Biochemist: The binder covers a largely helical patch of the bacterial EthD protein, where charged side chains lie among nonpolar ones.

The target sequence is: MPKVVITAQIEDPDKWEKGFRTHGPLFRSQTVTKPISFATIAGNQVAVCAEPDDLDAFMKGMDSPATAEAMAFDGVKRETVKIFVLDKEFKV

The starting minibinder, which receives all the edits, is: SLEELLKDEDAQEAFLDLVYDFRMFHATVRRNLKRWGKETGNQELADELIAEVDRVHNRPKKPMENIVDRIMEIQEEKEKEKQ

Structure prediction before any mutation:
Amino acid sequence: MPKVVITAQIEDPDKWEKGFRTHGPLFRSQTVTKPISFATIAGNQVAVCAEPDDLDAFMKGMDSPATAEAMAFDGVKRETVKIFVLDKEFKV
Amino acid sequence: SLEELLKDEDAQEAFLDLVYDFRMFHATVRRNLKRWGKETGNQELADELIAEVDRVHNRPKKPMENIVDRIMEIQEEKEKEKQ
């Protein structure tokens, strides 16, 4: 299944990570059961990489009220969220 | 002890899941009250009910967050020991 990269601006990296690590039930409900990788850039931007089991369910879930609440709790600036579905491959 | 329980990874996951459910219950109640108030013209009463729900929700919030902080410290310590 394709990996999905999500980038956003955040208010505070420590607040974001603390909230993010409590969102297990949300992510599982959106078919993410594999580990999620993430990093912060310059302290105010974040990148998250997830591999959902069902891409369509995951993408639909990104529009859900539960996701909006989680992002608000984490201090994510919603208008800056970008979603990249990694559906292309270059074999090295 | 609580410290011994918090070193158990299954207990950590269960508690963090509970934190999520606690917040989502609060968010769901707030959202439904706001919608009800708007749809019925009862915005002032809805705001009063939301204030009561917020007050009850906020009481356990700080102790809960302290336990989350402790879980994350334990997880970080385990990461360093494996290096």

Structural biologist: Every structure and binding effect we discuss is computed, not measured.

Biochemist: Will p.Glu13Asp, p.Arg31Ala and p.Asp69Glu let the binder engage the target more strongly?

Structural biologist: No, about as strongly, by prediction. The edits remove salt bridges to target Arg28, Glu69 and Lys18, respectively. The pose shifts, also taking binder Asp17 away from the target, but binder Glu69 now meets target Phe73, and binder Tyr20 and Arg23 find new contacts that may compensate. The starting sequence remains our working design.

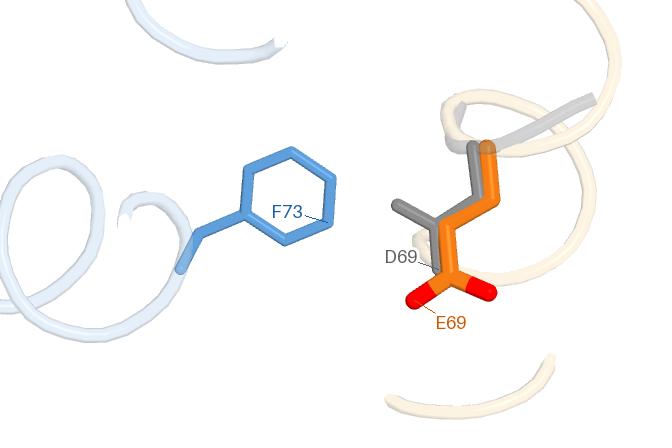
The p.Asp69Glu site, with the old binder overlaid on the new pose, the old side chain gray, the new one orange and target Phe73 blue. Here and below, any dashes link polar atoms that lie close in one sampled model; the text counts only contacts that most of the models share.

Biochemist: Does binding get worse or better with p.Met72Glu?

Structural biologist: Far worse, the prediction says. Binder Met72, in helix 3, rests against target Lys18 and Arg21, and with glutamate no reliable pose emerges. Despite their positive charges, those residues probably offer this position their hydrocarbon stems, which suit a nonpolar partner.

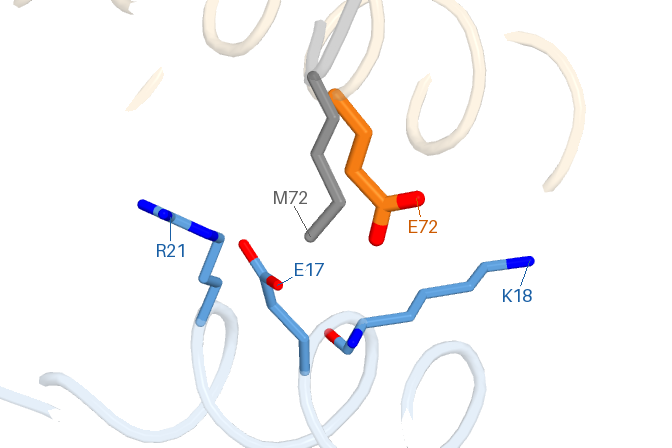
The p.Met72Glu variant overlaid on the earlier pose, beside target Glu17, Lys18 and Arg21.

Biochemist: Would the binder bind better or worse after p.Asp17Ser, p.Tyr20Lys and p.Val68Leu?

Structural biologist: Much worse, as modelled, and its placement becomes uncertain. In the working design, Asp17 pairs with target Arg28, Tyr20 covers target Pro25 and Leu26, and Val68 touches target Lys18. Putting a charge on the nonpolar proline and leucine could be costly, but no edit can be singled out.

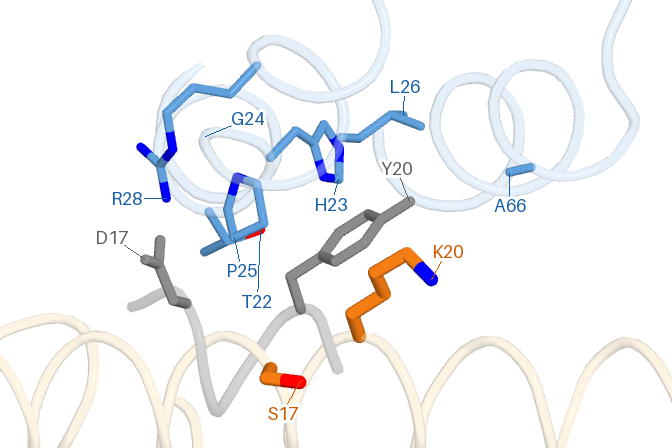
The p.Tyr20Lys and p.Asp17Ser sites near target Pro25, Leu26 and Arg28.

Biochemist: Does p.Met72Trp damage the interface?

Structural biologist: Yes, predicted binding suffers, and there is no dependable pose. Tryptophan is largely nonpolar, but its double ring may be too bulky for methionine's place against target Lys18 and Arg21.

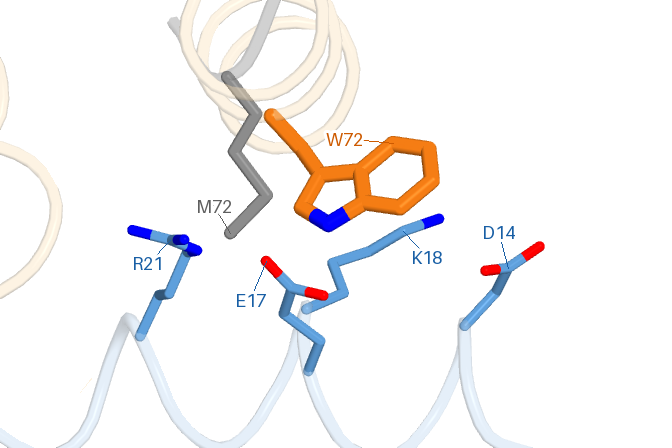
The p.Met72Trp site with target Asp14, Glu17, Lys18 and Arg21.

Biochemist: Will p.Tyr20Met make the binder hold on more strongly?

Structural biologist: No, it is expected to hold less strongly, with its position unresolved. Binder Tyr20, in helix 2, lays a broad ring against target Pro25 and Leu26, and a narrow, flexible chain probably cannot replace that surface.

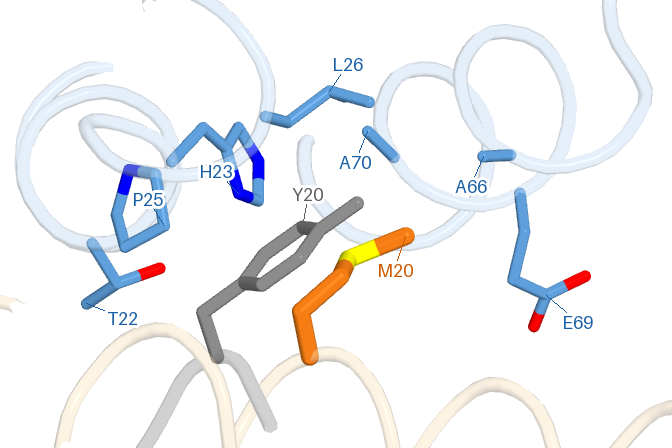
The p.Tyr20Met site near target Thr22, His23, Pro25 and Leu26.

Biochemist: Is binding worse or better with p.Val19Tyr, p.Tyr20Phe and p.Met72Tyr?

Structural biologist: Far worse in the prediction, which yields no trustworthy pose. Tyrosine might crowd target Thr22, where binder Val19 sits, or bring an awkward hydroxyl to binder position 72. Neither possibility can be separated from the edit at position 20.

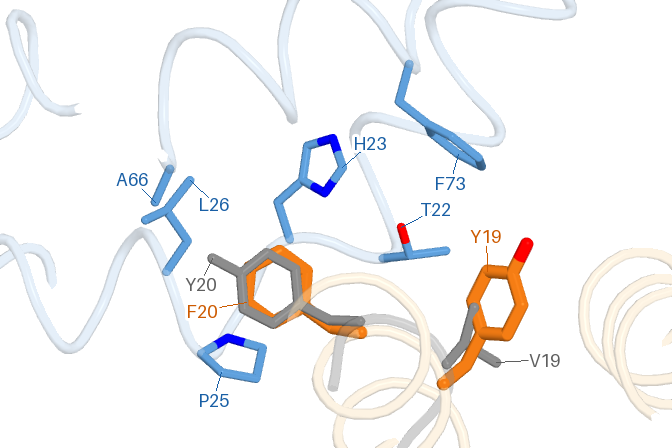
The p.Tyr20Phe and p.Val19Tyr sites near target Thr22, His23, Pro25 and Leu26.

Biochemist: Would it bind better or worse after p.Tyr20Phe, p.Arg23Asn and p.Gln43Glu?

Structural biologist: Neither, computed binding is similar. Binder Phe20 keeps target Pro25 and Leu26 and adds Thr22 and His23, suggesting the hydroxyl is dispensable. Binder Asn23 still meets target Phe73 but lacks arginine's hydrogen bond to target Thr22, while binder position 43 stays off the interface. Elsewhere, binder Gln75 gains a hydrogen bond to target Arg21, and binder Glu76 approaches the similarly charged target Glu17. The working design is still the starting one.

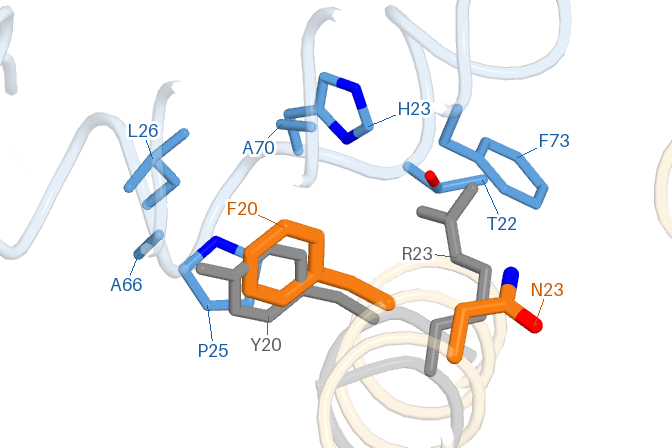
The p.Tyr20Phe and p.Arg23Asn sites with target Thr22, Pro25, Leu26 and Phe73.

Biochemist: Can you tell me whether p.Leu16Ala, p.Ala27Ile and p.Asp69His damage the interface?

Structural biologist: Yes, modelled binding suffers badly, and the binder cannot be placed with confidence. The edits shorten a side chain touching target Thr22, enlarge one against target Glu69, and remove the acid paired with target Lys18. Any of these could contribute.

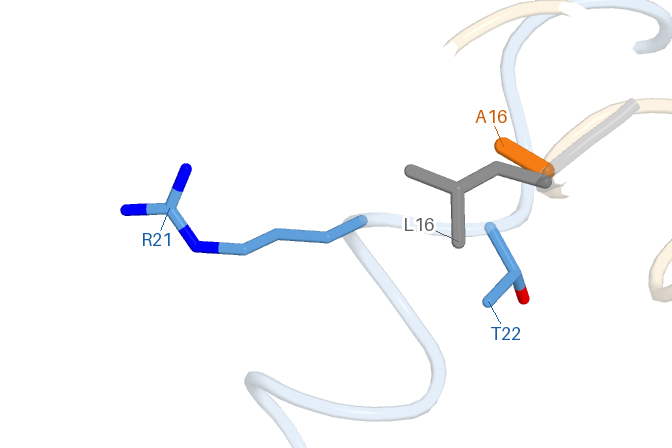
The p.Leu16Ala site, with the variant overlaid on the earlier pose, near target Arg21 and Thr22.

Biochemist: Will p.Arg23Val let the binder engage more strongly?

Structural biologist: No, less strongly, by prediction, and without a clear pose. Binder Arg23 hydrogen-bonds to target Thr22 and leans on Phe73. Asparagine seems tolerated without that bond, so valine's branched, wholly nonpolar side chain may be the trouble in this part of helix 2.

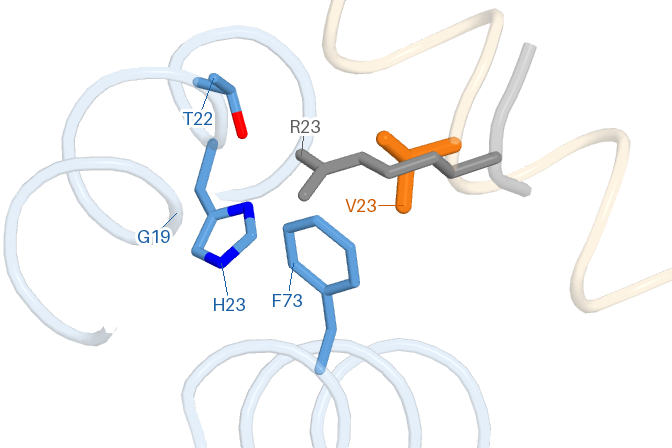
The p.Arg23Val site with target Gly19, Thr22, His23 and Phe73.

Biochemist: Does binding get worse or better with p.Met72Phe?

Structural biologist: Better, the prediction says, so this becomes the working design. Binder Phe72 lies against target Lys18 and Arg21 as methionine does, although binder Val68 loses its contact with that lysine. A flat ring plausibly covers their stems well, without glutamate's charge, tyrosine's hydroxyl or tryptophan's bulk.

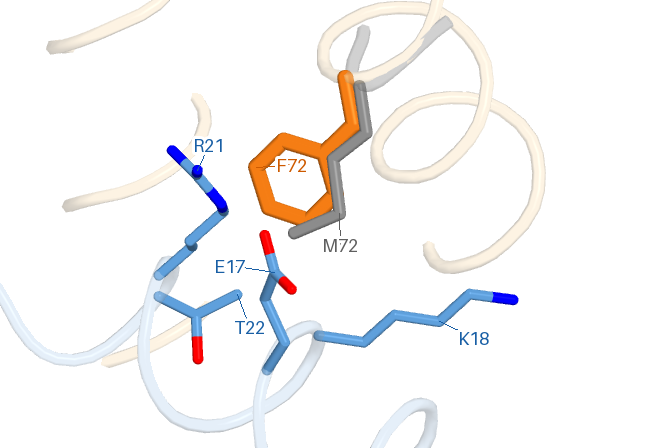
The p.Met72Phe site beside target Glu17, Lys18, Arg21 and Thr22.

Biochemist: Would that design bind better or worse after p.Asn66Val?

Structural biologist: Worse, as modelled, so asparagine stays. Neither residue at this helix 3 position makes lasting contact with the target, and the contacts leave the result unexplained.

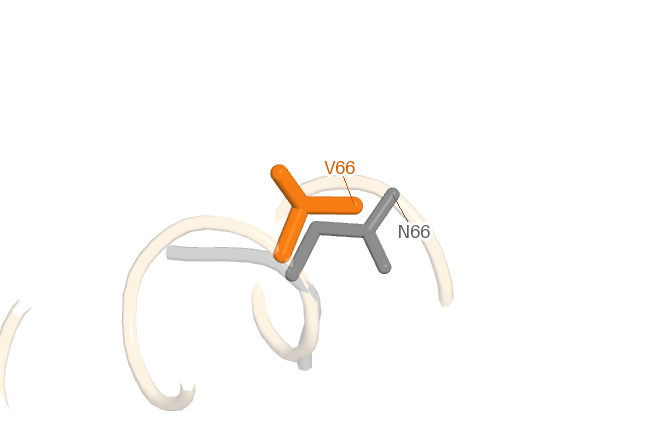
The p.Asn66Val site, with no target residue near enough to draw.

Biochemist: Does p.Glu76Asp harm the interface?

Structural biologist: No, it is expected to benefit binding, and it joins the working design. Binder Glu76 has no stable partner on the target, whereas Asp76 forms a salt bridge with target Arg21. Neighbouring binder Gln75 gains a hydrogen bond to the same arginine. The shorter side chain apparently positions the same charge better.

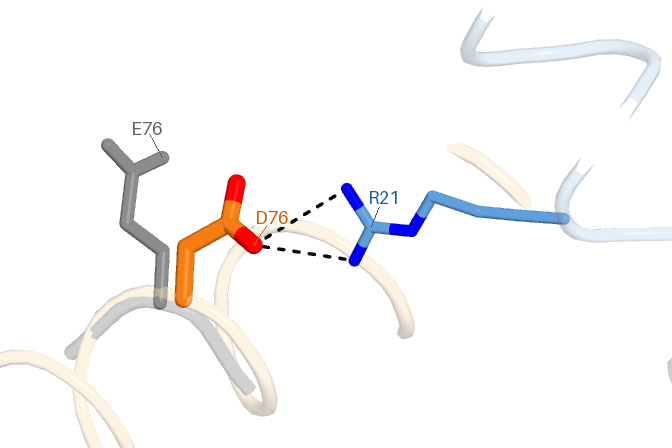
The p.Glu76Asp site with target Arg21.

Biochemist: Will p.Asp8Arg, p.Arg23Asn and p.Val68Arg let the binder engage more strongly?

Structural biologist: Yes, more strongly, by prediction, and all three carry forward. Binder Val68 only grazes target Thr22, while Arg68 lies along both Thr22 and Lys18, despite the lysine's like charge. Binder Asn23 keeps target Phe73 and gives up the hydrogen bond to Thr22. Binder Tyr20 now reaches that threonine, and binder Met24 trades target Ala66 for Phe73. Binder Arg8 sits in a loop off the interface. Better packing may explain the gain, but each edit's share is unknown.

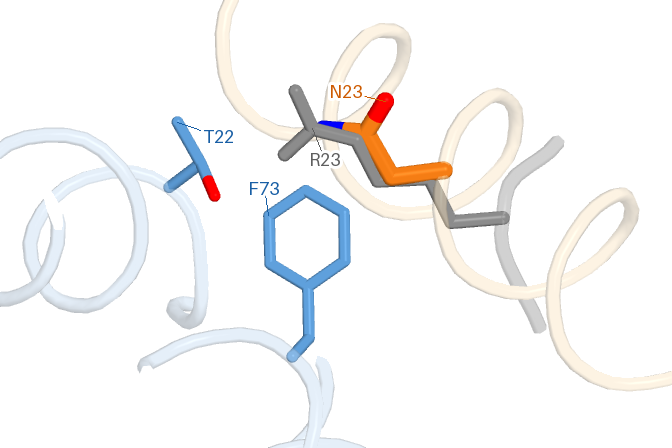
The p.Arg23Asn site with target Thr22 and Phe73.

Biochemist: Is binding worse or better with p.Ala11Val, p.Glu13Gln and p.Glu48Arg?

Structural biologist: Most likely neither, as computed, so the working design stands. Binder Glu13's salt bridge with target Arg28 dwindles to a glancing touch from glutamine, and binder positions 11 and 48 have no consistent target contact before or after. That bridge seems to matter little.

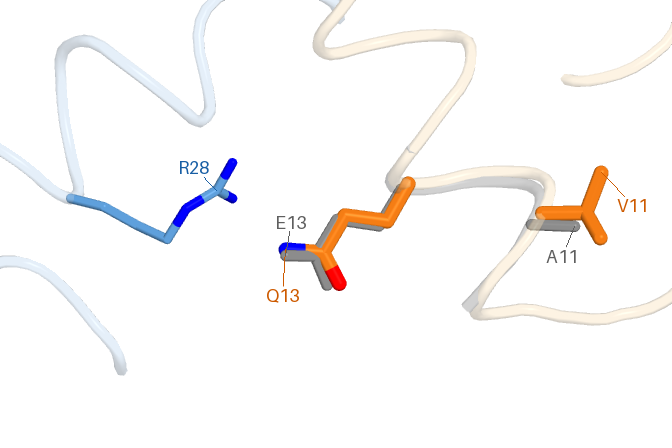
The p.Glu13Gln and p.Ala11Val sites with target Arg28.

Biochemist: Would the binder bind better or worse after p.Val19Leu, p.Tyr20Phe and p.Arg68Gln?

Structural biologist: Much worse, the prediction indicates. Binder Leu19 and Phe20 keep their predecessors' partners, while Gln68 exchanges packing against target Lys18 and Thr22 for a hydrogen bond to that lysine's backbone. The lost packing or leucine's extra bulk could be responsible, but this design does not separate them.

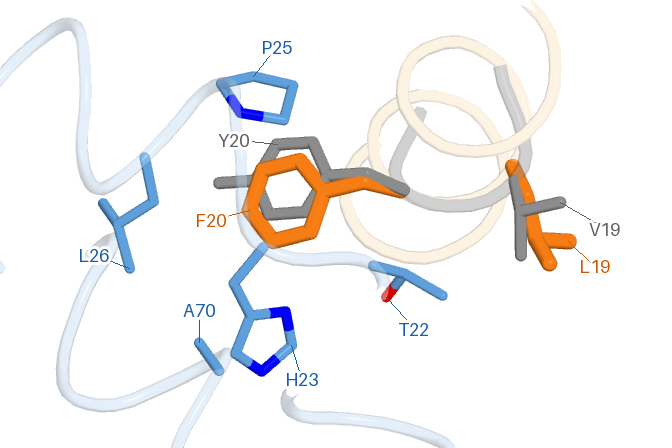
The p.Tyr20Phe and p.Val19Leu sites near target Thr22, His23, Pro25 and Leu26.

Biochemist: Can you tell me whether p.Gln75Tyr damages the interface?

Structural biologist: Yes, predicted binding suffers greatly, and no convincing pose remains. Binder Gln75 hydrogen-bonds to target Arg21, and a large, rigid ring probably cannot reproduce that geometry.

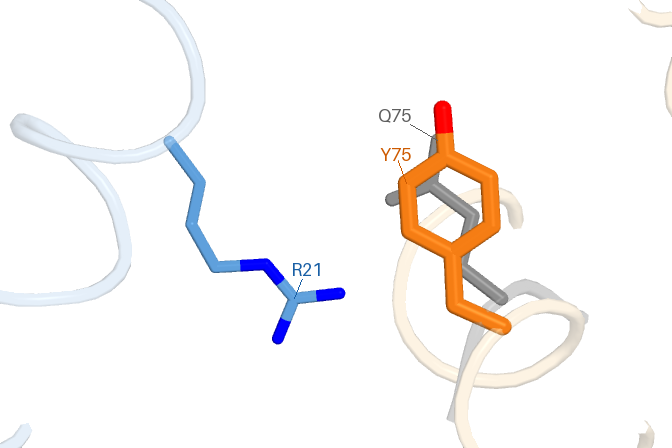
The p.Gln75Tyr variant overlaid on the earlier pose, beside target Arg21.

Biochemist: Which design comes out best overall?

Structural biologist: The working design carrying p.Asp8Arg, p.Arg23Asn, p.Val68Arg, p.Met72Phe and p.Glu76Asp. It is predicted to bind far better than the start, and its interface is modelled with confidence.

Its sequence is: SLEELLKREDAQEAFLDLVYDFNMFHATVRRNLKRWGKETGNQELADELIAEVDRVHNRPKKPMENIRDRIFEIQDEKEKEKQ

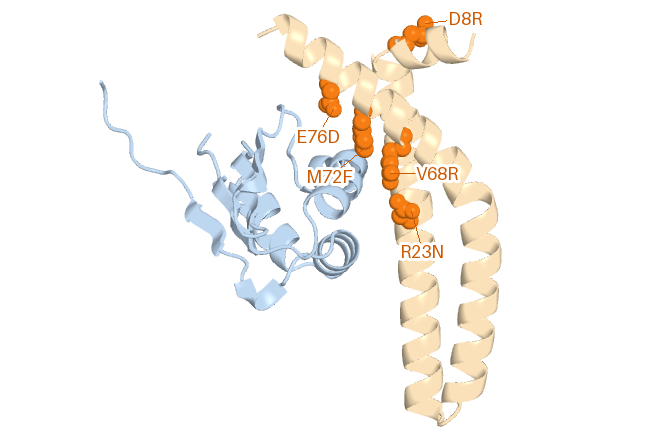
The whole final complex, with the target pale blue, the binder pale orange and side chains that differ from the start as orange spheres.

Biochemist: What does this target want from a binder?

Structural biologist: The predictions favor a helix 3 that gathers around target Lys18 and Arg21. The clearest gains come from phenylalanine at binder position 72, lying against both, and aspartate at 76, pairing with the arginine. Keep binder Gln75 for its hydrogen bond. Binder Arg68 and Asp69 also engage the lysine, though their evidence comes only from combined edits.

On helix 2, they favor an aromatic ring at position 20 over target Pro25 and Leu26, and asparagine or arginine at 23 beside target Phe73. Valine is the safer choice at 19, since larger residues appear only in designs that fare much worse. Binder Met24, Ala27 and Arg31 cover the area around target Glu69, and binder Glu13 and Asp17 pair with target Arg28, though the salt bridges on this helix look negotiable.

The binder edits to avoid are glutamate or tryptophan at 72, tyrosine at 75, methionine at 20, and valine at 23 or 66.